The target is an archaeal phosphoribosyl-ATP pyrophosphatase.

Target sequence: MDLNILEELEEVIKDRKINPKEGSYVSGLINNENDILEKIGEECTELLISAKDNKNLDHEAADLIFHIMVLYANKDREFNKVLQELRERRD

Starting antibody Fv, numbered sequentially along each chain: VH: QVHLVQSGAEVKEPGSSVTVSCKASGGSLSNYAYSWVRQAPGQGLEWMGGILLLRGKITSAQRFQGRVTFTADESTTTVYMDLSSLRSDDTAVYYCARGPDYPGISLQRNVNVSFFSWGQGTLVTVSS VL: EIVMTQSPATLSLSSGERATLSCRASRSVRYKLAWYQQKPGQAPRLLIYDARIRNTGFSARFAGSGSGTEFTLTISSLQSEDSAIYYCQQYDPDSPTTFGQGTKVEIK

Backbone model:
């Protein structure tokens, strides 16, 4: 399981927030909480549809995880807090 | 900064072929969808097709199948469009366009994307 | 093929007025819709993506809305620099991407 990708993505997302770039999907999104929340709702709906029609499940799950990470960056929160929450539930 | 720089204007005879190049300065080819969109004088935008190297996807719009070829040279960060059997109604400005900079990983499955970056356009005139 | 139909063909308004541009898809494209602004002699510029997200470099006067088959671009207070042709584009992953025919916005 390659969990390093989460750390890599978080670093890029934070960079796009601090150093906005032309052509960047994240730079258009990162500073508008309502847009991020709407994207999460949309991606959640797409995931449910993909589960029912057996198309693009991995793609839609990845899109949802990605947008949750964008929300955390918007809130200046480390995404590792999600993993810590899951770890604590096992203890 | 990412700039898409296209080759210069061309004047062609009917029945001939044209190659338009698009160099992606400051960018990578493999993680992005690149498309070609043309615009005849006074007309709207027409998608011709594109390439997404990471997924091995090359797609042409049905209207151009059999006449258009999309290629890429990663060593020069350049994408190409070859259009053959030219006719006068192929006179248009030809744009290269690139999908979003999606951080770290391209989440694109194919070439159907919004176009975040555009080249300056290449006028191809086919004499009547 | 998903046909994108824009209306009106031309929208002629005074500075400061609210412009409303429509884009209709022949089948649902969910939220996979973009708006582009093109001024004479220039390449198109991405204005709105995923139906509602405004691209960097555009004023908050521009807003996109809609999903499925019906989409709207609104310019809340029309400025002289907004005079351009506006195109919608669908990029549903299951169908080849297509553009609408454009709406020309003019300032009287």
């Amino acid at each position: 399981m390659d969990l390093n990708i989460l750390e890599e993505l978080e670093e890029v997302i934070k960079d796009r927030k601090i150093n906005p770039k032309e052509g960047s999907y994240v730079s258009g999104l990162i500073n508008n909480e309502n847009d991020i929340l709407e994207k999460i709702g949309e991606e959640c709906t797409e995931l449910l549809i993909s589960a029912k029609d057996n198309k693009n499940l991995d793609h839609e799950a990845a899109d949802l995880i990605f947008h949750i990470m964008v929300l955390y960056a918007n809130k200046d929160r480390e995404f590792n807090k999600v993993l810590q929450e899951l770890r604590e539930r096992r203890d | 900064q990412v700039h898409l720089v296209q080759s210069g204007a061309e004047v062609k005879e009917p029945g001939s072929s044209v190659t338009v190049s698009c160099k992606a300065s400051g960018g990578s080819l493999s993680n992005y969808a690149y498309s070609w969109v043309r615009q005849a004088p006074g007309q709207g935008l027409e998608w011709m097709g594109g390439i997404l190297l990471l997924r091995g996807k090359i797609t042409s719009a049905q209207r151009f199948q059999g006449r258009v070829t999309f290629t890429a040279d990663e060593s020069t960060t350049t994408v190409y469009m070859d259009l053959s059997s030219l006719r006068s109604d192929d006179t248009a400005v030809y744009y290269c366009a690139r999908g979003p900079d999606y951080p770290g990983i391209s989440l694109q499955r194919n070439v159907n994307v919004s176009f975040f970056s555009w080249g300056q356009g290449t006028l191809v005139t086919v004499s009547s | 093929e998903i046909v994108m139909t824009q209306s009106p063909a031309t929208l002629s308004l005074s500075s400061g007025e609210r412009a409303t541009l429509s884009c209709r898809a022949s089948r649902s494209v969910r939220y996979k819709l973009a708006w582009y602004q093109q001024k004479p002699g220039q390449a198109p510029r991405l204005l709105i993506y995923d139906a509602r997200i405004r691209n960097t470099g555009f004023s908050a006067r521009f807003a996109g809305s809609g999903s499925g088959t019906e989409f709207t671009l609104t310019i809340s207070s029309l400025q002289s620099e907004d005079s351009a042709i506006y195109y919608c584009q669908q990029y549903d992953p299951d169908s080849p991407t297509t553009f609408g025919q454009g709406t020309k916005v003019e300032i009287k």

All structures and binding changes here were predicted by computation, and none was checked by measurement.

The first round made VL Asp50Glu, and modelled binding rose over the starting design. This CDR-L2 position kept its salt bridge to target Lys39, and VL Ile53 gained packing against target Gly28. The longer side chain may have reached the lysine more comfortably, despite lying near the like charge of target Glu42. Glu50 was carried forward.

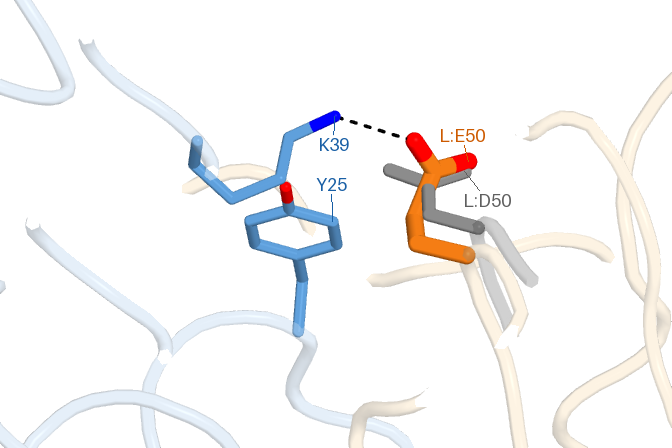
VL Asp50Glu beside target Tyr25 and Lys39, with the old side chain gray, the new one orange and target residues blue. These views use one predicted model apiece and draw its polar contacts as dashes; the text goes by what most predictions agree on, which may be fewer bonds.

Next came VL Glu50Tyr, which was predicted to underperform the running best by a wide margin. No reliable pose emerged. A bulky neutral ring could not have supplied the salt bridge to target Lys39, a plausible cause, and Glu50 stayed.

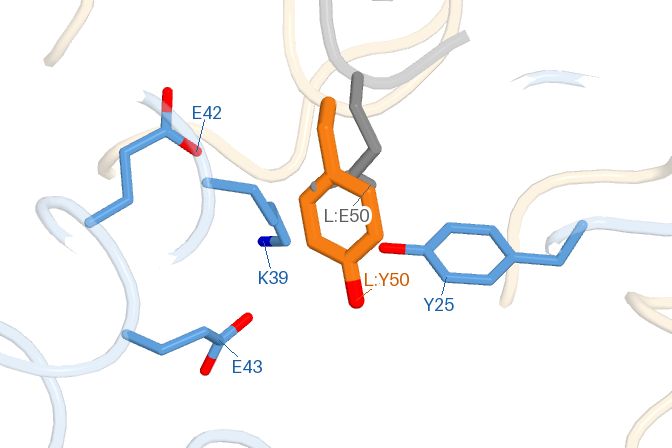
VL Glu50Tyr with target Tyr25, Lys39, Glu42 and Glu43.

With VH Arg55Lys and VL Thr56Ile, the complex was expected to be more stable. In CDR-H2, the arginine had only grazed target His59, and the lysine made no lasting contact. In CDR-L2, isoleucine packed on target Ser27 as threonine had, perhaps burying more nonpolar surface. Neither substitution was isolated, and both were kept.

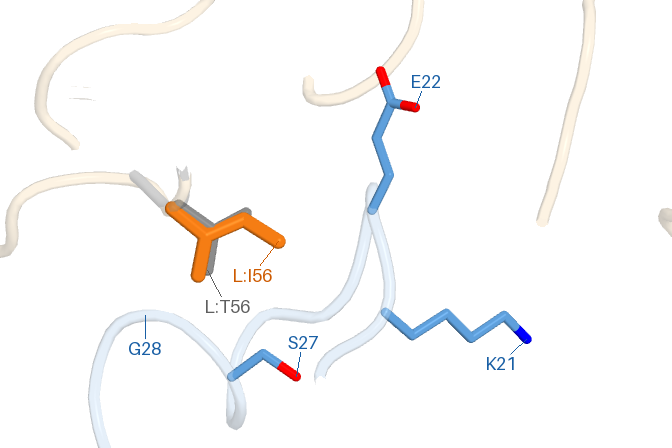
VL Thr56Ile with target Lys21, Glu22, Ser27 and Gly28.

Taking on VH Asp101Phe and VL Arg52Trp brought a large predicted loss of binding. The CDR-H3 aspartate had formed salt bridges with target Arg16 and Lys21, plus backbone hydrogen bonds with Gly23 and Tyr25. The CDR-L2 arginine had paired with target Glu38 and Glu42. The variant could not be placed confidently, probably because aromatics had replaced complementary charges, and it was dropped.

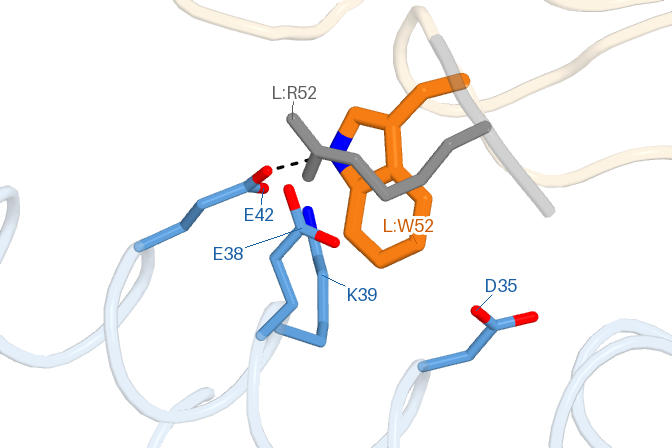
VL Arg52Trp with target Asp35, Glu38, Lys39 and Glu42.

Per the model, VH Tyr102Phe with VH Ile105Pro moved binding upward. CDR-H3 rearranged its contacts: position 102 went from target Tyr25 and Phe66 to Leu9, while position 105 went from target Ile5 and Leu9 to Tyr25. VH Ser106 gained packing on target His59 and a backbone hydrogen bond to Asp63. VH Asp101 now packed on target Gly23 but lost its links to Arg16 and Tyr25. Proline may have favored this loop shape, though the two effects could not be separated. Both went forward.

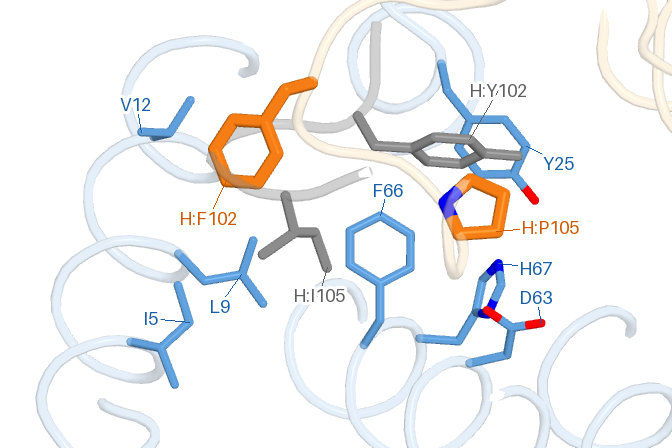
VH Tyr102Phe and Ile105Pro with target Ile5, Leu9, Val12, Tyr25, Asp63, Phe66 and His67.

The following round assessed VH Asp101Leu with VL Tyr31Asp, and the modelled binder fell far below the running best. Leucine lost the hydrogen bond and packing with target Gly23. In CDR-L1, Asp31 still packed on target Glu42 and gained a salt bridge to Lys39, but put a negative charge beside Glu42 and Glu43. Either the lost anchor or repulsion could have been responsible, and neither substitution was kept.

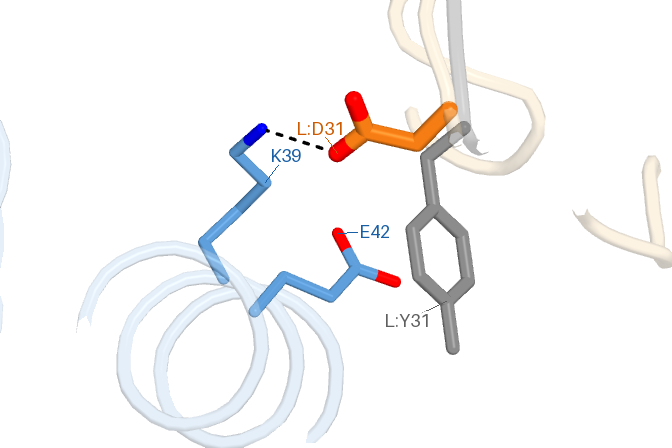
VL Tyr31Asp with target Lys39 and Glu42.

Once the binder acquired VH Phe102Trp, VH Arg109Tyr and VL Tyr31Ser, the computed complex was more stable. The larger ring of Trp102 covered target Val12 as well as Leu9, and Ser31 replaced packing on target Glu42 with a hydrogen bond. These gains may have outweighed a loss in CDR-H3, where Tyr109 gave up the arginine's salt bridge to target Glu60 and packing on Asn56 and His59. All three entered the running best.

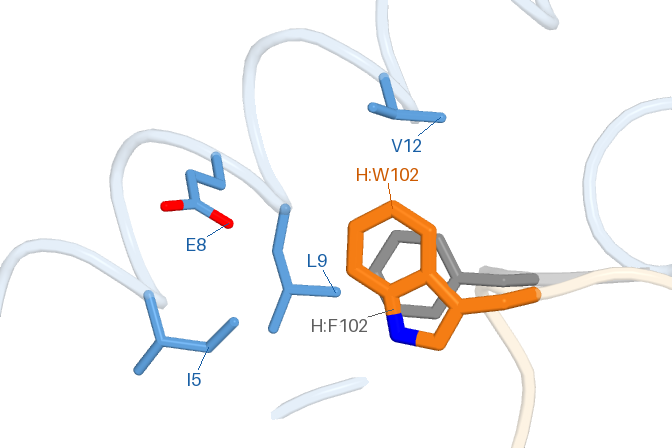
VH Phe102Trp with target Ile5, Glu8, Leu9 and Val12.

Adding VH Gly104Asn, VL Ser31Arg and VL Glu50Pro resulted in a steep predicted loss of binding. Asn104 packed on target Tyr25 and Arg31 formed a salt bridge with target Glu42, but Pro50 lost the Lys39 salt bridge and Tyr25 packing. VH Ser106 also lost contacts with target His59 and Asp63. The new interactions apparently could not compensate, and the set was discarded.

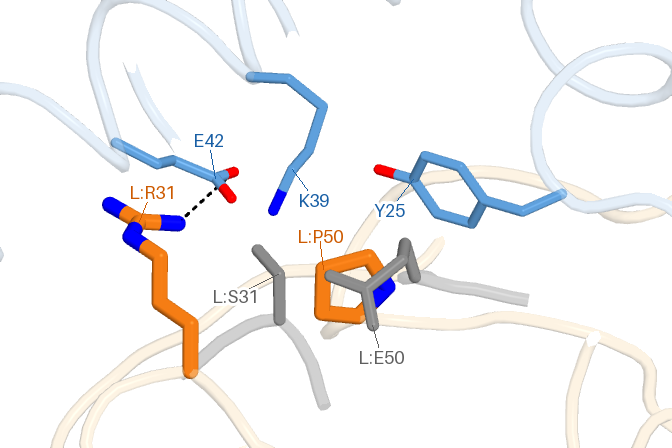
VL Glu50Pro and Ser31Arg with target Tyr25, Lys39 and Glu42.

After VH Lys55Glu and VH Pro103Val, modelled binding went down. Position 55 had no steady contact either way. Pro103 had nestled against target Leu9, Val12 and Phe66, whereas valine reached only Val12. That thinner hydrophobic packing seemed the likelier cause, and the running best stood.

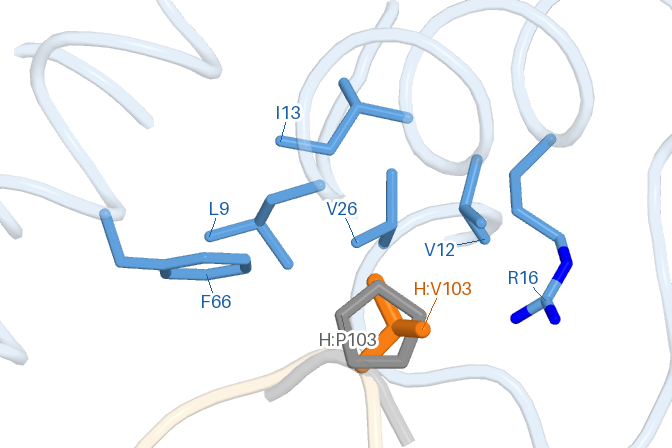
VH Pro103Val with target Leu9, Val12, Ile13, Arg16, Val26 and Phe66.

A variant with VH Lys55Gln, VH Ser106Tyr and VL Arg54Leu was predicted to perform much like the running best. Gln55 stayed clear of the target, and VL position 54 merely brushed target Gly28 before and after. Tyr106 lost serine's other contacts with target His59 and Asp63 but kept the backbone hydrogen bond to Asp63, which may have mattered more. None was adopted.

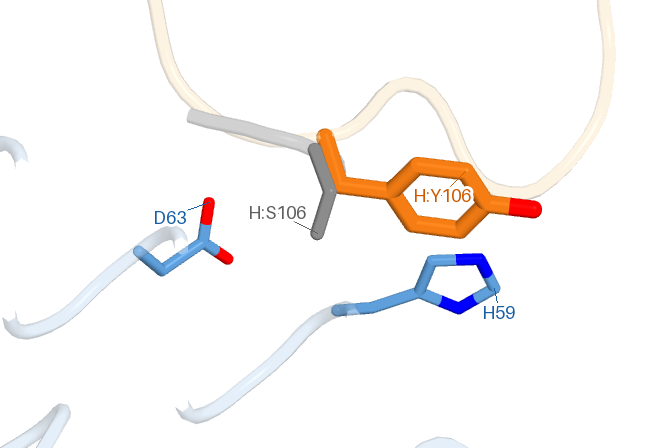
VH Ser106Tyr with target His59 and Asp63.

With VL Glu50Gln alone, the complex was expected to be less stable. Glutamine is about the same size as glutamate but neutral, so the salt bridge to target Lys39 became a hydrogen bond, and packing on Tyr25 disappeared. This suggested that the charge was worth more than relief from repulsion by target Glu42. Glu50 remained.

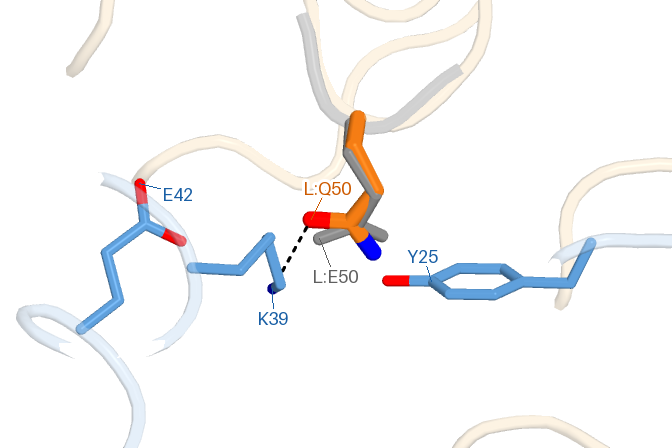
VL Glu50Gln with target Tyr25, Lys39 and Glu42.

Introducing VH Asp101Ser and VH Gly104Asp led to a major predicted loss of binding. Neither new residue held the target, so Asp101's links to target Lys21 and Gly23 were gone. The pose shifted, VH Trp102 left target Leu9, and VH Ser106 lost its packing on His59 and backbone bond to Asp63. Removing the anchor or the flexible glycine may have unsettled CDR-H3, and the pair was rejected.

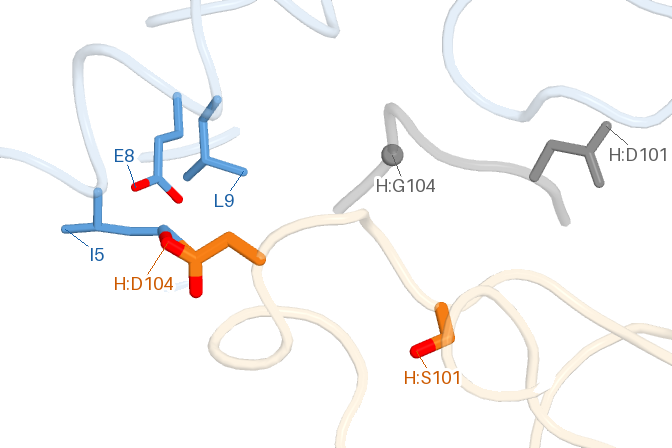
VH Asp101Ser and Gly104Asp with target Ile5, Glu8 and Leu9, the old binder laid onto the new pose.

Per the model, VH Leu107Asp moved binding neither up nor down to any clear degree. Neither residue made steady contact with the target, which probably explained why such a different side chain was tolerated in CDR-H3. Leu107 was retained.

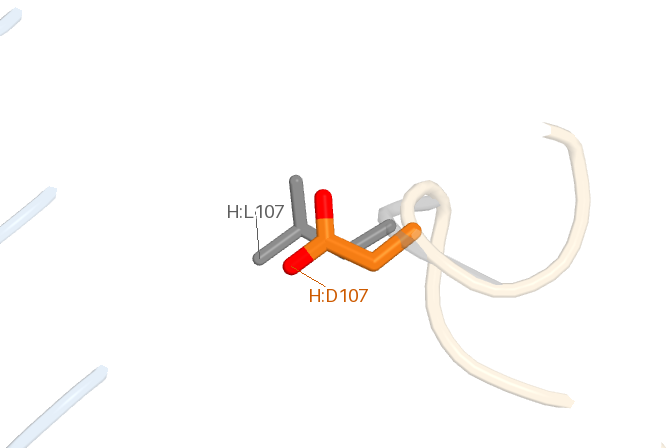
VH Leu107Asp, with no target residue near enough to draw.

When VL Ile53Met was assessed, the predicted binder trailed the running best badly. Isoleucine had packed on target Gly28, Leu29, Asp35 and Lys39, while methionine kept only Leu29 and Lys39. Although VL Tyr49 picked up Gly28, the flexible, unbranched chain seemed a poorer fit than the compact, branched one. Ile53 stayed.

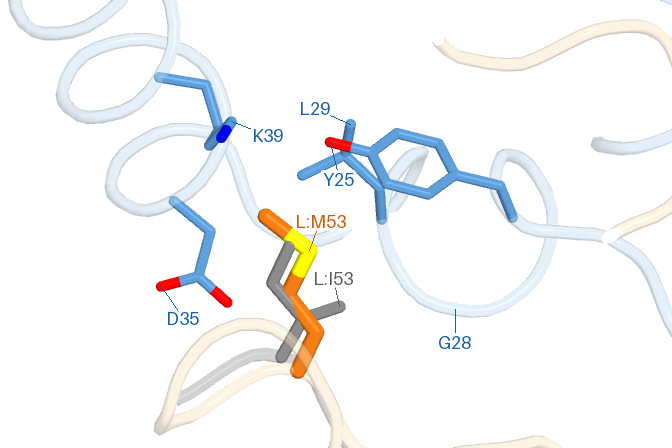
VL Ile53Met with target Tyr25, Gly28, Leu29, Asp35 and Lys39.

Given VH Lys55Leu and VH Pro105Ile, the computed complex was less stable. Position 55 again had no steady contact. Restoring isoleucine at 105 removed that position's packing on target Tyr25, although VH Pro100 took some up. VH Ser106 lost the His59 and Asp63 contacts it had gained when proline arrived, consistent with Pro105 shaping the loop. Both substitutions were dropped.

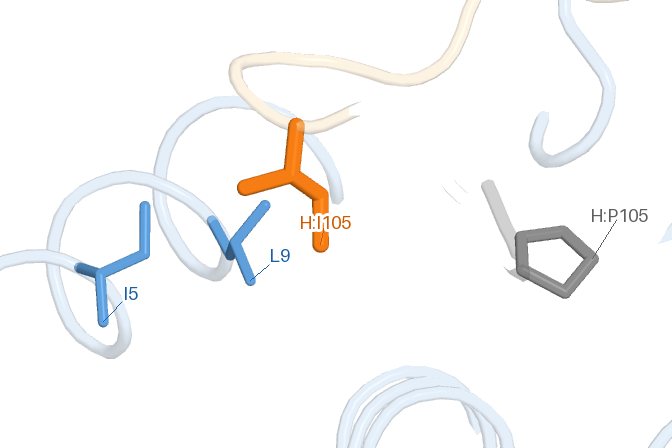
VH Pro105Ile with target Ile5 and Leu9, the old binder laid onto the new pose.

Combining VH Pro103Ala with VH Phe116Tyr gave a large predicted loss of binding. Like valine earlier, alanine kept target Val12 but lost Leu9 and Phe66. Tyr116 packed on target Gly23, Ser24 and Tyr25 just as phenylalanine had. The contacts pointed to position 103, without ruling out a cost from the added hydroxyl, and neither change was kept.

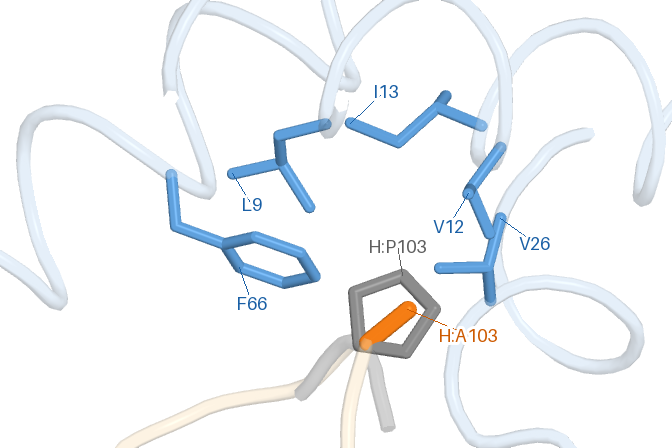
VH Pro103Ala with target Leu9, Val12, Ile13, Val26 and Phe66.

The best design overall came from the seventh round and was predicted to bind far better than the start. It carried VH Arg55Lys, Tyr102Trp, Ile105Pro and Arg109Tyr, with VL Tyr31Ser, Asp50Glu and Thr56Ile.

Final sequences: VH: QVHLVQSGAEVKEPGSSVTVSCKASGGSLSNYAYSWVRQAPGQGLEWMGGILLLKGKITSAQRFQGRVTFTADESTTTVYMDLSSLRSDDTAVYYCARGPDWPGPSLQYNVNVSFFSWGQGTLVTVSS VL: EIVMTQSPATLSLSSGERATLSCRASRSVRSKLAWYQQKPGQAPRLLIYEARIRNIGFSARFAGSGSGTEFTLTISSLQSEDSAIYYCQQYDPDSPTTFGQGTKVEIK

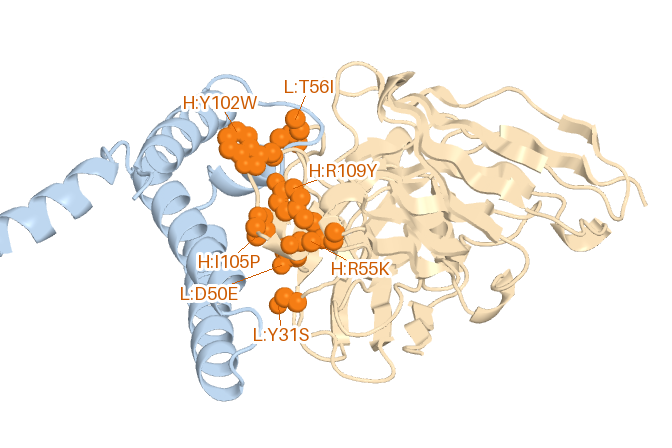
The whole final complex, with the target pale blue, the binder pale orange and side chains that differ from the start as orange spheres.

Against this target, the predictions favored a CDR-H3 with a large aromatic at VH 102 and proline at VH 103, together covering target Leu9, Val12 and Phe66. They also favored proline at VH 105 against target Tyr25, the VH 106 backbone bonded to Asp63, and Phe116 lying along Gly23 to Tyr25. Aspartate at VH 101 anchored the target's Lys21 and Gly23. Every variant replacing it fared far worse, though each carried a second substitution.

On VL, the predictions favored glutamate at 50 for target Lys39 and branched isoleucine at 53 against Leu29 and its neighbors, the preferences best supported by single substitutions. The best design also met target Glu38, Glu42 and Glu46 with VL Arg52, Ser31 and Arg30, and packed VL Tyr49 on Tyr25 and Ile56 near Ser27.

The changes to avoid, by these predictions, were neutralizing VL 50, putting methionine at VL 53 and, less certainly, replacing the prolines at VH 103 and 105 or adding an acid at VL 31. An extra salt bridge was no guarantee of progress, since the one between VH Asp101 and target Arg16 returned in several variants predicted to bind worse.